# Nanobody variants against a YlxP-like protein

The target is a YlxP-like protein from a SAR202 cluster bacterium.

Target sequence: MNVAACVVTLHLFDTYSLKEKRSLIQSLMTQLRGRYNISLAEVESQEHLSLAVLGISCVNTGAAHAQETLDSVVRFIDSKIVGRAEVVDVQTEVLGGFNC

Starting nanobody, numbered sequentially rather than by an antibody scheme: QVQLQESGGGLVQAGGSLRLSCAASGSSYRFPWMGWYRQAPGKEREFVAGILLDGRTGYADSVKGRFTISRDNAKNTVYLQMNSLKPEDTAVYYCAVAFLVINGSLEPPPSALSYWGQGTQVTVSS

Backbone model:
């Protein structure tokens, strides 16, 4: 059993209030939760108008499946934020060897 | 929107050399993996070479010692220097990038590759 995680950093264009930011990020997170079997949260910089930091994790049986799932999530984010934001960083980690 | 532009393909005699390049545009993101696949007529697309941001490289056994992958992170560009070319190297060569890699993989599964170029033809005549 593997737990794969990534932290995705977005740079937001032309966002002038926290209300605007939260609307964009909540809409994106709602779409992601509806599409992928993942755990998801905004994990840092919640009060920063030009940055959003999303934590994403999934449970998978192997590293290749984990990479496929997380890549699909990041590609979906990238496609949905065109013109509003851009992906500027993705950090990954896999925790394996959990025996219950 | 990320777009990949390959160049440098063409016709070359066996024993010759070509250099492919692929520039990723439409984003300032530095892809942790960039690489090359190829597809000969009637065959499945196969891994050729990959390179990580830190410079680690991986090659298919059939090209080791003849091909060299490199990248210019400032230009968001990956290169494939192909030396001692053989007729069996004839294929369409595809550039690809990945938003992430797990465990520093040099050969991510093709389904985990985020964007693909349109391909450039390499033909090696005897």
């Amino acid at each position: 059993m593997n737990v794969a995680a990534c932290v995705v950093t977005l740079h937001l264009f032309d966002t002038y209030s926290l209300k605007e930011k939260r609307s964009l990020i909540q809409s994106l997170m709602t779409q992601l939760r509806g599409r992928y079997n993942i755990s998801l949260a905004e994990v840092e910089s919640q009060e920063h108008l030009s940055l959003a930091v999303l934590g994403i994790s999934c449970v998978n049986t192997g590293a290749a499946h984990a990479q496929e799932t997380l890549d699909s999530v990041v590609r979906f984010i990238d496609s949905k934020i065109v013109g509003r934001a851009e992906v500027v960083d993705v950090q990954t980690e896999v925790l394996g060897g959990f025996n219950c | 929107q990320v777009q990949l532009q390959e160049s440098g393909g063409g016709l070359v005699q066996a024993g010759g050399s070509l250099r492919l390049s692929c520039a990723a545009s439409g984003s300032s993101y530095r892809f942790p993996w960039m690489g090359w696949y190829r597809q000969a007529p009637g065959k499945e697309r196969e891994f050729v070479a990959g390179i990580l941001l830190d410079g680690r490289t991986g090659y298919a056994d059939s090209v080791k010692g003849r091909f060299t992958i490199s990248r210019d992170n400032a230009k968001n560009t990956v290169y494939l220097q192909m030396n001692s070319l053989k007729p069996e190297d004839t294929a369409v060569y595809y550039c690809a990038v990945a938003f992430l890699v797990i465990n520093g993989s040099l050969e991510p599964p093709p389904s985990a590759l985020s964007y693909w170029g349109q391909g450039t033809q390499v033909t090696v005549s005897s």

None of these binders was made or assayed; all structures and binding effects are computed predictions.

## 1. L100E/Y115L

In the binder's CDR3, Leu100 lay against the target's Gln67, Leu70, Val90 and Thr92, its backbone hydrogen-bonded to Gln67. Binder Tyr115 hydrogen-bonded to target Asp78.

With L100E/Y115L introduced, predicted affinity fell below that of the starting design, which remained the running best. No reliable pose emerged. Burying a carboxylate among nonpolar residues and removing the tyrosine hydroxyl could both have been costly.

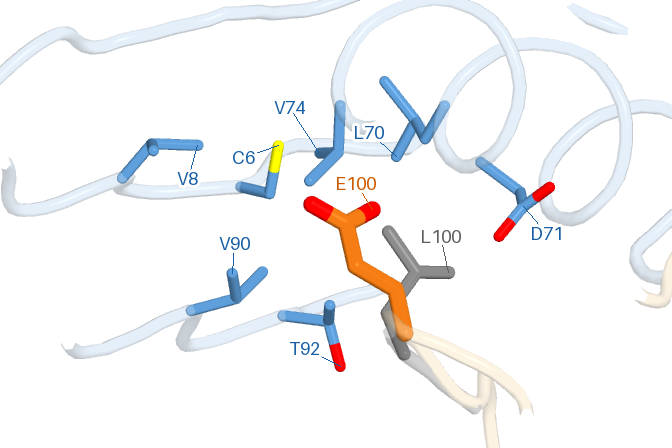
L100E laid onto the earlier pose, with the old side chain gray, the new one orange, and target residues including Leu70, Val90 and Thr92 blue. Only one of the repeated predictions is pictured each time, with dashes for its possible hydrogen bonds; the discussion ignores those that don't recur across predictions.

## 2. V101S

Binder Val101 in CDR3 made a backbone hydrogen bond to Thr92 on a target strand.

The V101S variant was predicted to underperform the running best by a wide margin, and its placement was uncertain. Serine can make the same backbone bond, so valine's nonpolar, branched side chain may have helped hold the loop in an extended shape.

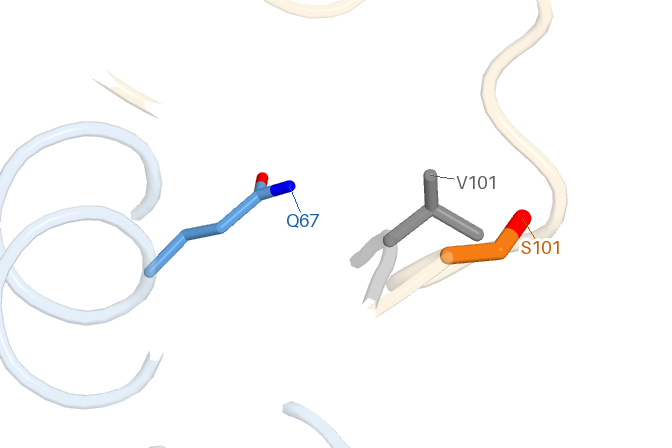
V101S near target Gln67.

## 3. F99E

Binder Phe99 in CDR3 rested on Val74, Arg75 and Asp78 of the target helix.

Following F99E, the target was expected to be bound far more weakly than by the running best. The variant had no dependable pose. Glutamate probably covered Val74 poorly and brought negative charge too close to Asp78, despite the neighboring arginine.

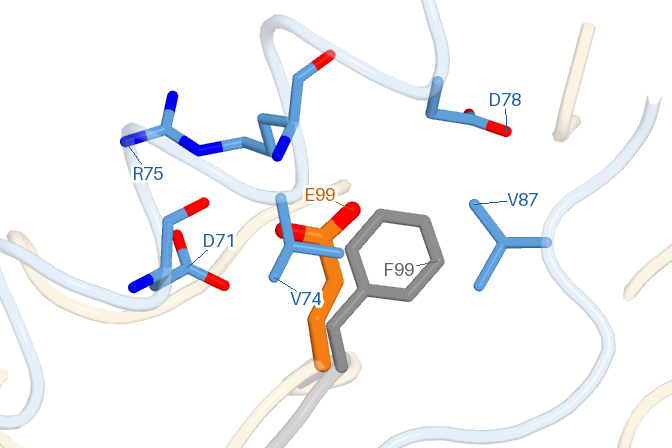
F99E laid onto the earlier pose beside target Val74, Arg75 and Asp78.

## 4. S114A

Binder Ser114, late in CDR3, hydrogen-bonded to target Asp71.

With S114A, modelled affinity dropped. Alanine only grazed target Asp71 and Arg75, and binder Tyr29 lost contact with target Val87. Since the edit removed just a hydroxyl, the missing hydrogen bond was the likeliest cause.

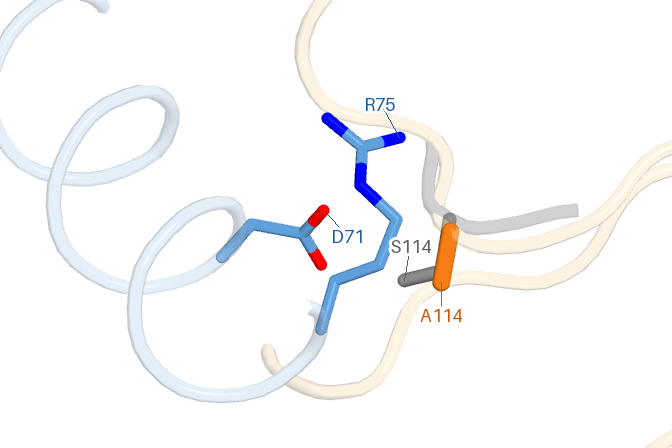
S114A beside target Asp71 and Arg75.

## 5. Y115R

This edit put arginine in place of binder Tyr115, the hydrogen-bond partner of target Asp78.

The binder carrying Y115R fell far short of the running best in predicted binding and could not be placed reliably. Although arginine might have paired with Asp78, repulsion from target Arg75 may have outweighed that benefit.

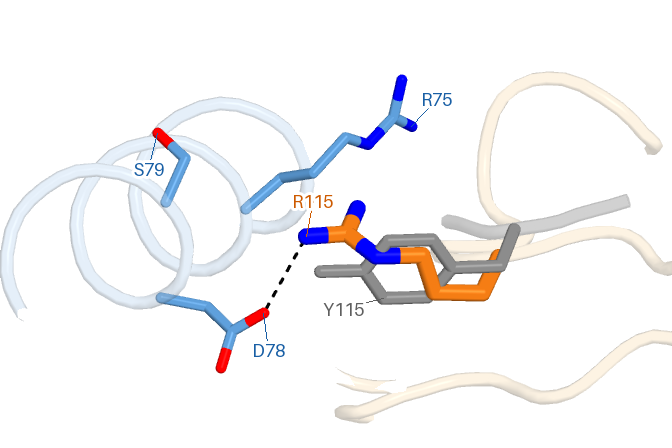
Y115R with target Arg75, Asp78 and Ser79.

## 6. V101T/I102F

Binder Val101 bonded through its backbone to target Thr92. Next to it, Ile102 touched target Gln67 and Val94 and made a backbone hydrogen bond to Gln67.

After V101T/I102F, computed binding was weaker than for the running best, with no trustworthy pose. Threonine, like serine earlier, added a hydroxyl at 101 and may have been unwelcome, but this variant could not separate its effect from that of phenylalanine.

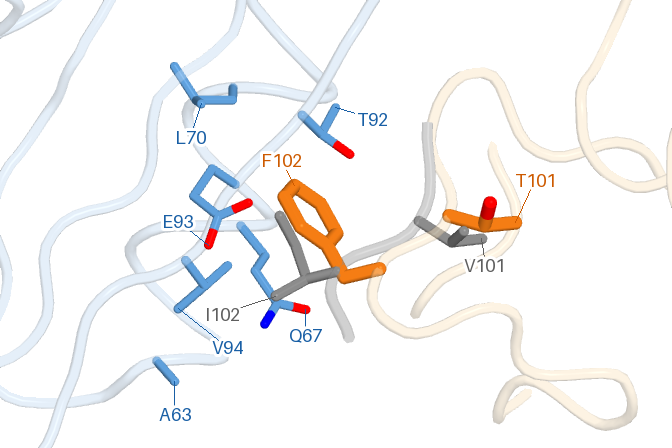
V101T/I102F with target residues including Gln67, Leu70, Thr92 and Val94.

## 7. P109I

Binder Pro109 in CDR3 only brushed the target's Ala64 and Glu68.

With P109I in place, predicted affinity held about steady, and the starting design remained the running best. Isoleucine settled against Ala64, but this contact at the rim of the site apparently added little.

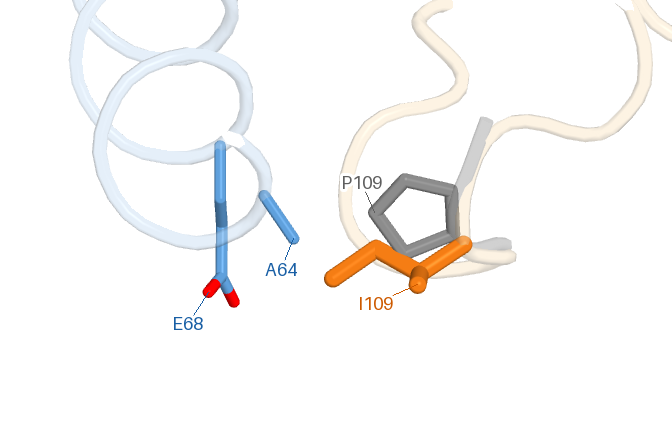
P109I near target Ala64 and Glu68.

## 8. S114Q

Binder Ser114, whose hydroxyl bonded to target Asp71, became the longer glutamine.

The S114Q variant was predicted to bind far less well than the running best, and its pose was unresolved. Glutamine can donate hydrogen bonds but was probably too long for the gap. Together with the alanine result, this suggested a need for both small size and a donor.

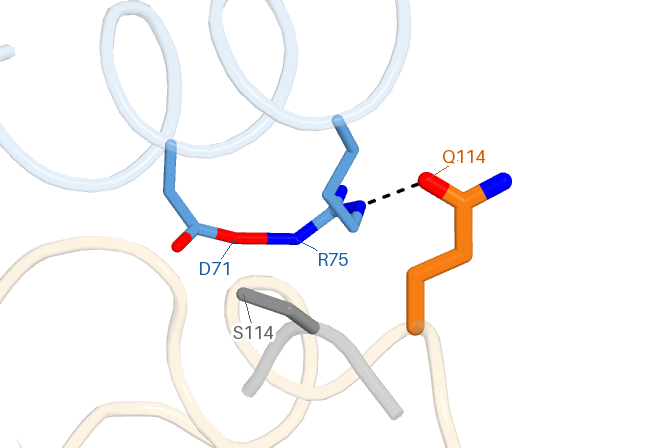
S114Q beside target Asp71 and Arg75.

## 9. S27R/Y115Q

Binder Ser27 in CDR1 sat at the fringe of target Glu86 and Val87, while binder Tyr115 bonded to target Asp78.

Following S27R/Y115Q, much weaker binding was expected than with the running best. No convincing complex formed in the prediction. Arginine may have crowded the CDR1 edge, or glutamine may have been a poor substitute for tyrosine; neither edit could be blamed alone.

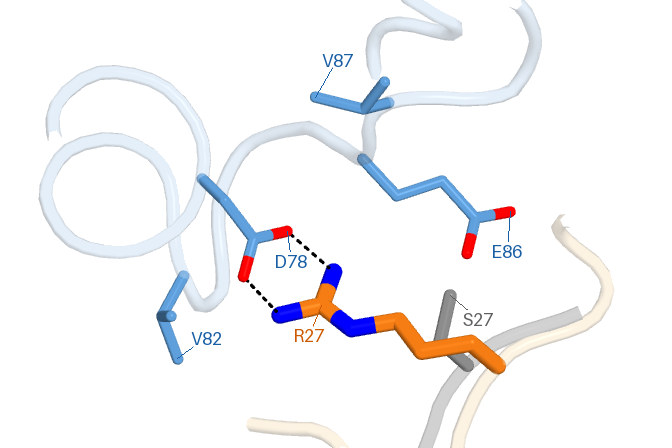
S27R with target Asp78, Val82, Glu86 and Val87.

## 10. I102F/Y115E

Binder Ile102 touched target Gln67 and Val94, with a backbone bond to Gln67, and binder Tyr115 bonded to target Asp78.

With I102F/Y115E introduced, predicted affinity rose, and this variant became the running best. Phe102 spread across the target's Ala4, Gln67, Leu70, Thr92, Glu93 and Val94, between helix and sheet. Glu115 formed a salt bridge with target Arg75. Broader burial and charge pairing were both plausible contributors.

The interface also shifted. The backbone bonds from binder positions 100 and 102 to target Gln67 disappeared. Binder Ser27 gained a hydrogen bond to target Asp78, and binder Tyr29 traded target Val88 and Asp89 for Val74 and Asp78.

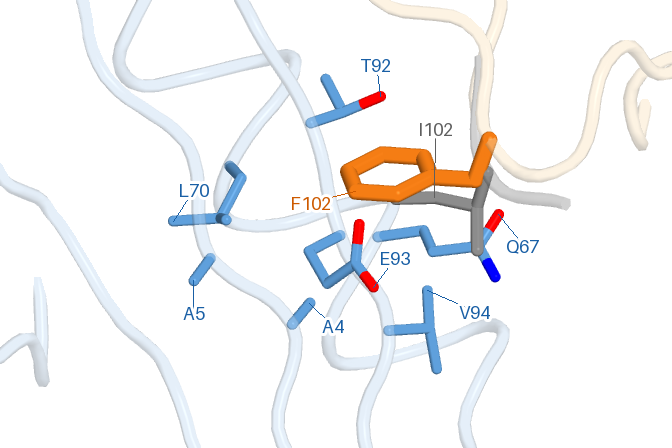
I102F among target residues including Ala4, Gln67, Leu70, Thr92 and Val94.

## 11. F99Y

Binder Phe99 still lay over target Val74, Arg75 and Asp78, and its backbone now hydrogen-bonded to Asp71.

The binder carrying F99Y was predicted to outperform the running best and replaced it. Tyrosine kept the same contacts, so these did not explain the gain. A ring with a polar tip may simply have suited this partly charged surface better.

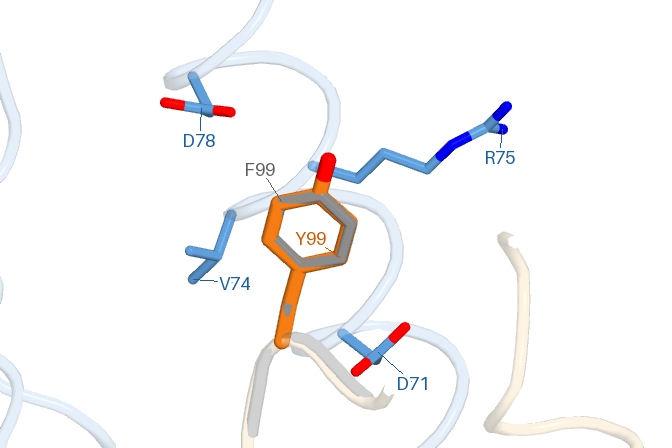
F99Y against target Asp71, Val74, Arg75 and Asp78.

## 12. L100T

Binder Leu100 nestled among target Leu70, Asp71, Val74, Val90 and Thr92, with a backbone bond to Asp71.

After L100T, the target was expected to be bound less tightly than by the running best. Threonine added a hydrogen bond to Asp71 but no longer reached Leu70 or Val90. Binder Ser28 and Ser111 also lost their bonds to target Glu86 and Glu68, respectively. The new polar contact apparently could not make up for an underfilled hydrophobic pocket.

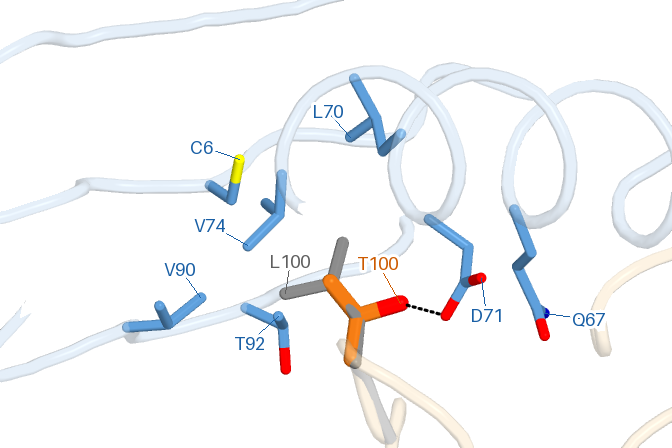
L100T among target residues including Leu70, Asp71, Val74 and Val90.

## 13. W33F

Binder Trp33 in CDR1 had no persistent contact with the target.

With W33F, computed affinity increased, and the edit was carried forward. Phe33 did not engage the target either. Binder Tyr99 gained a hydrogen bond to target Asp78, while binder Ser111 let go of target Glu68 and binder Ser114 of target Arg75. The effect was presumably indirect, perhaps through the way the smaller ring supported CDR3.

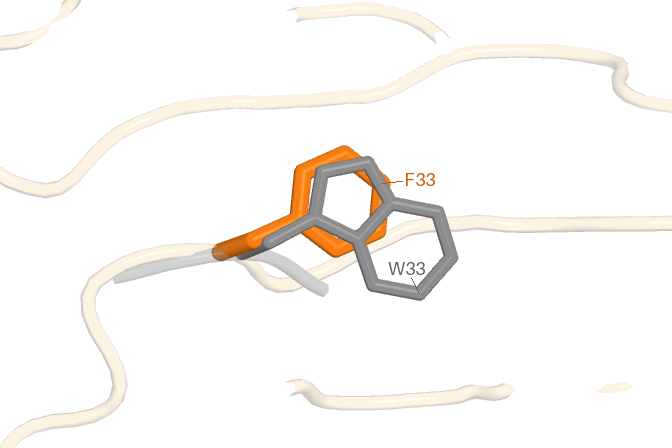
W33F, with no target residue close enough to be drawn.

## 14. Y99H

Binder Tyr99 covered target Val74, Arg75 and Asp78, hydrogen-bonding to Asp78 and, through its backbone, to Asp71.

The Y99H variant trailed the running best in predicted binding. Histidine retained all these interactions, and binder Ser111 regained its bond to target Glu68, so the contacts did not account for the decline. The smaller, more polar ring may have buried the helix surface less effectively.

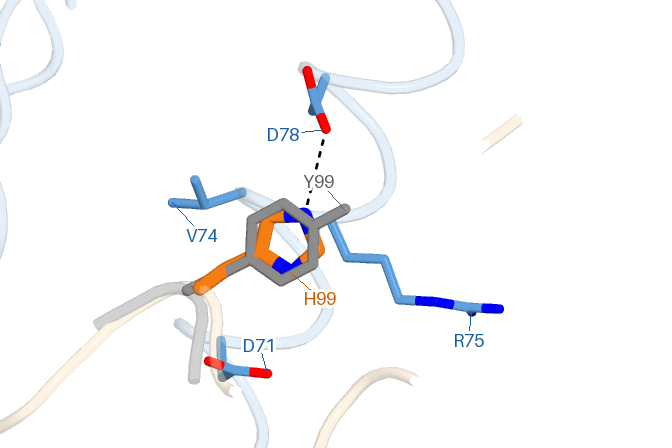
Y99H against target Asp71, Val74, Arg75 and Asp78.

## 15. A98L/S105D

In the binder's CDR3, Ala98 made only glancing contact with target Asp71, and Ser105 had no lasting target contact.

Following A98L/S105D, tighter binding was predicted, and both edits joined the running best. Neither new residue engaged the target more than its predecessor. Binder Leu100, however, now reached target Cys6, while binder Tyr99 lost its bond to target Asp78. A subtle reseating of the loop could have helped, though neither edit could be credited individually.

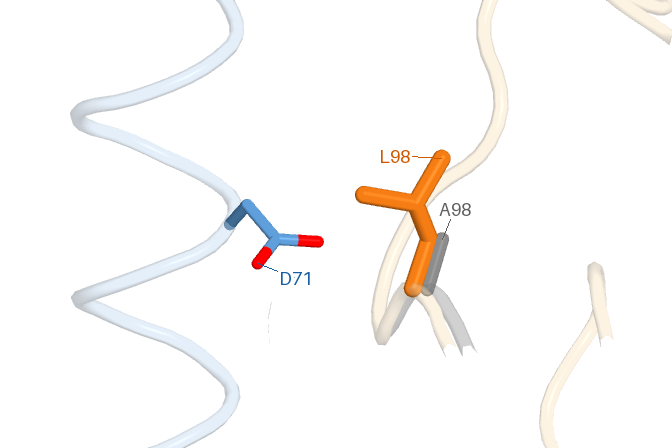
A98L near target Asp71.

## 16. Y29R

Binder Tyr29 in CDR1 spanned Val74 and Asp78 on the target helix and Val87 and Val90 on the adjoining sheet.

With Y29R introduced, predicted affinity fell sharply, and no reliable pose remained. A flexible, charged side chain probably could not replace an aromatic ring against these valines, even with Asp78 nearby.

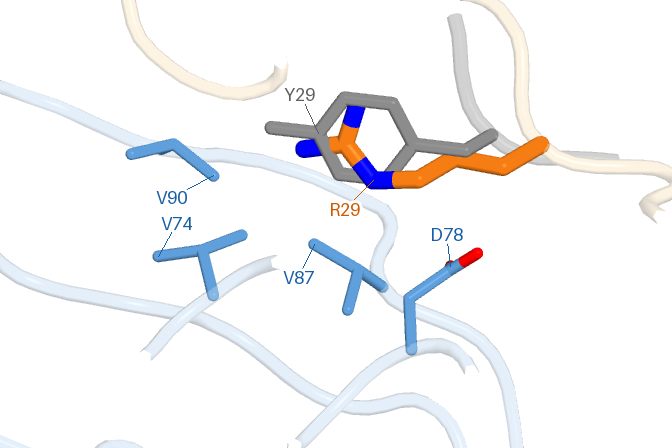
Y29R with target Val74, Asp78, Val87 and Val90.

## 17. S27R/L98I

Binder Ser27 hydrogen-bonded to target Asp78, while binder Leu98 only skimmed target Asp71.

The binder carrying S27R/L98I was predicted to bind far more weakly than the running best, and its placement was doubtful. Both variants with Arg27 had now fared badly, suggesting little room there. Each carried another edit, however, and here isoleucine's branching near the backbone could have disturbed CDR3.

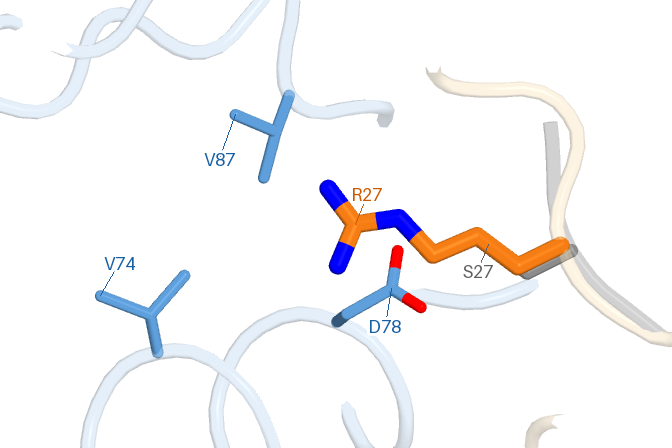
S27R laid onto the earlier pose near target Val74, Asp78 and Val87.

## 18. F102I

This edit restored the original isoleucine at binder position 102, where phenylalanine touched target Ala4, Gln67, Leu70, Thr92, Glu93 and Val94.

After F102I, the target was expected to be bound far less well than by the running best. Isoleucine reached only Gln67 and Val94, and binder Leu100 lost contact with target Val74 and Val90. This reversal isolated the value of Phe102, which appeared both to fill its own site and to seat Leu100. It also made Thr101 the likelier liability in variant 6.

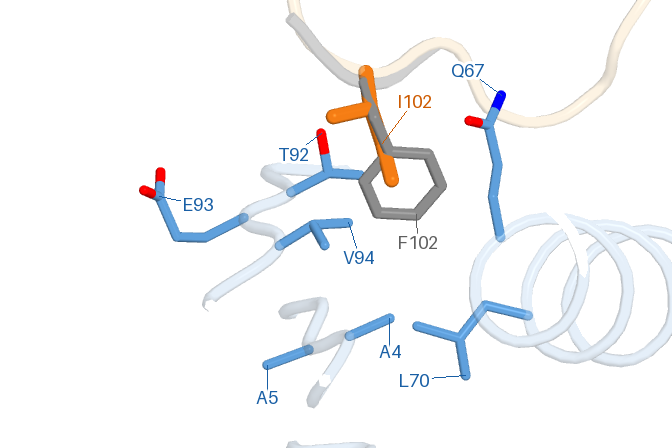
F102I among target residues including Ala4, Gln67, Leu70, Thr92 and Val94.

## The best design and what the target wants

The best design was variant 15, carrying W33F/A98L/F99Y/I102F/S105D/Y115E. It was predicted to bind far better than the starting nanobody, with a confidently modelled interface.

Final sequence: QVQLQESGGGLVQAGGSLRLSCAASGSSYRFPFMGWYRQAPGKEREFVAGILLDGRTGYADSVKGRFTISRDNAKNTVYLQMNSLKPEDTAVYYCAVLYLVFNGDLEPPPSALSEWGQGTQVTVSS

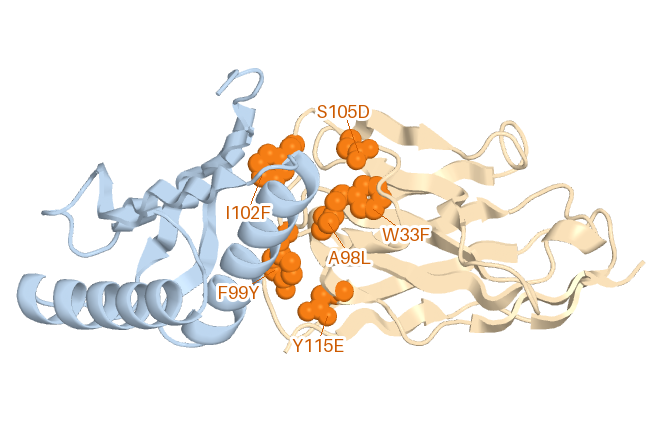
The final complex, with the target pale blue, the binder pale orange and side chains that differ from the start as orange spheres.

The predictions favored hydrophobic coverage of the seam between the target's helix and sheet. On the binder, that meant leucine at 100 against target Leu70, Val74 and Val90, phenylalanine at 102 reaching toward target Ala4 and Val94, and tyrosine at 29 over the target's valines. Valine was preferred at binder position 101, whose backbone bonded to target Thr92.

Along the charged face of the helix, binder position 99 did best with tyrosine, ahead of phenylalanine and histidine. Binder position 114 favored a small donor, serine, for target Asp71. Glutamate at binder position 115 paired with target Arg75, although its benefit was never isolated. Binder Ser27 and Ser28 added bonds to target Asp78 and Glu86, respectively. Away from direct contact, the predictions also favored the binder's Phe33 and the Leu98/Asp105 pair.

The changes to avoid in the binder, on these predictions, were smaller or more polar residues at 100 to 102, glutamate at 99, alanine or glutamine at 114, and arginine at 29, 115 and probably 27. A nearby acidic residue on the target was not reason enough to add an arginine, and an extra hydrogen bond did not compensate for lost hydrophobic packing.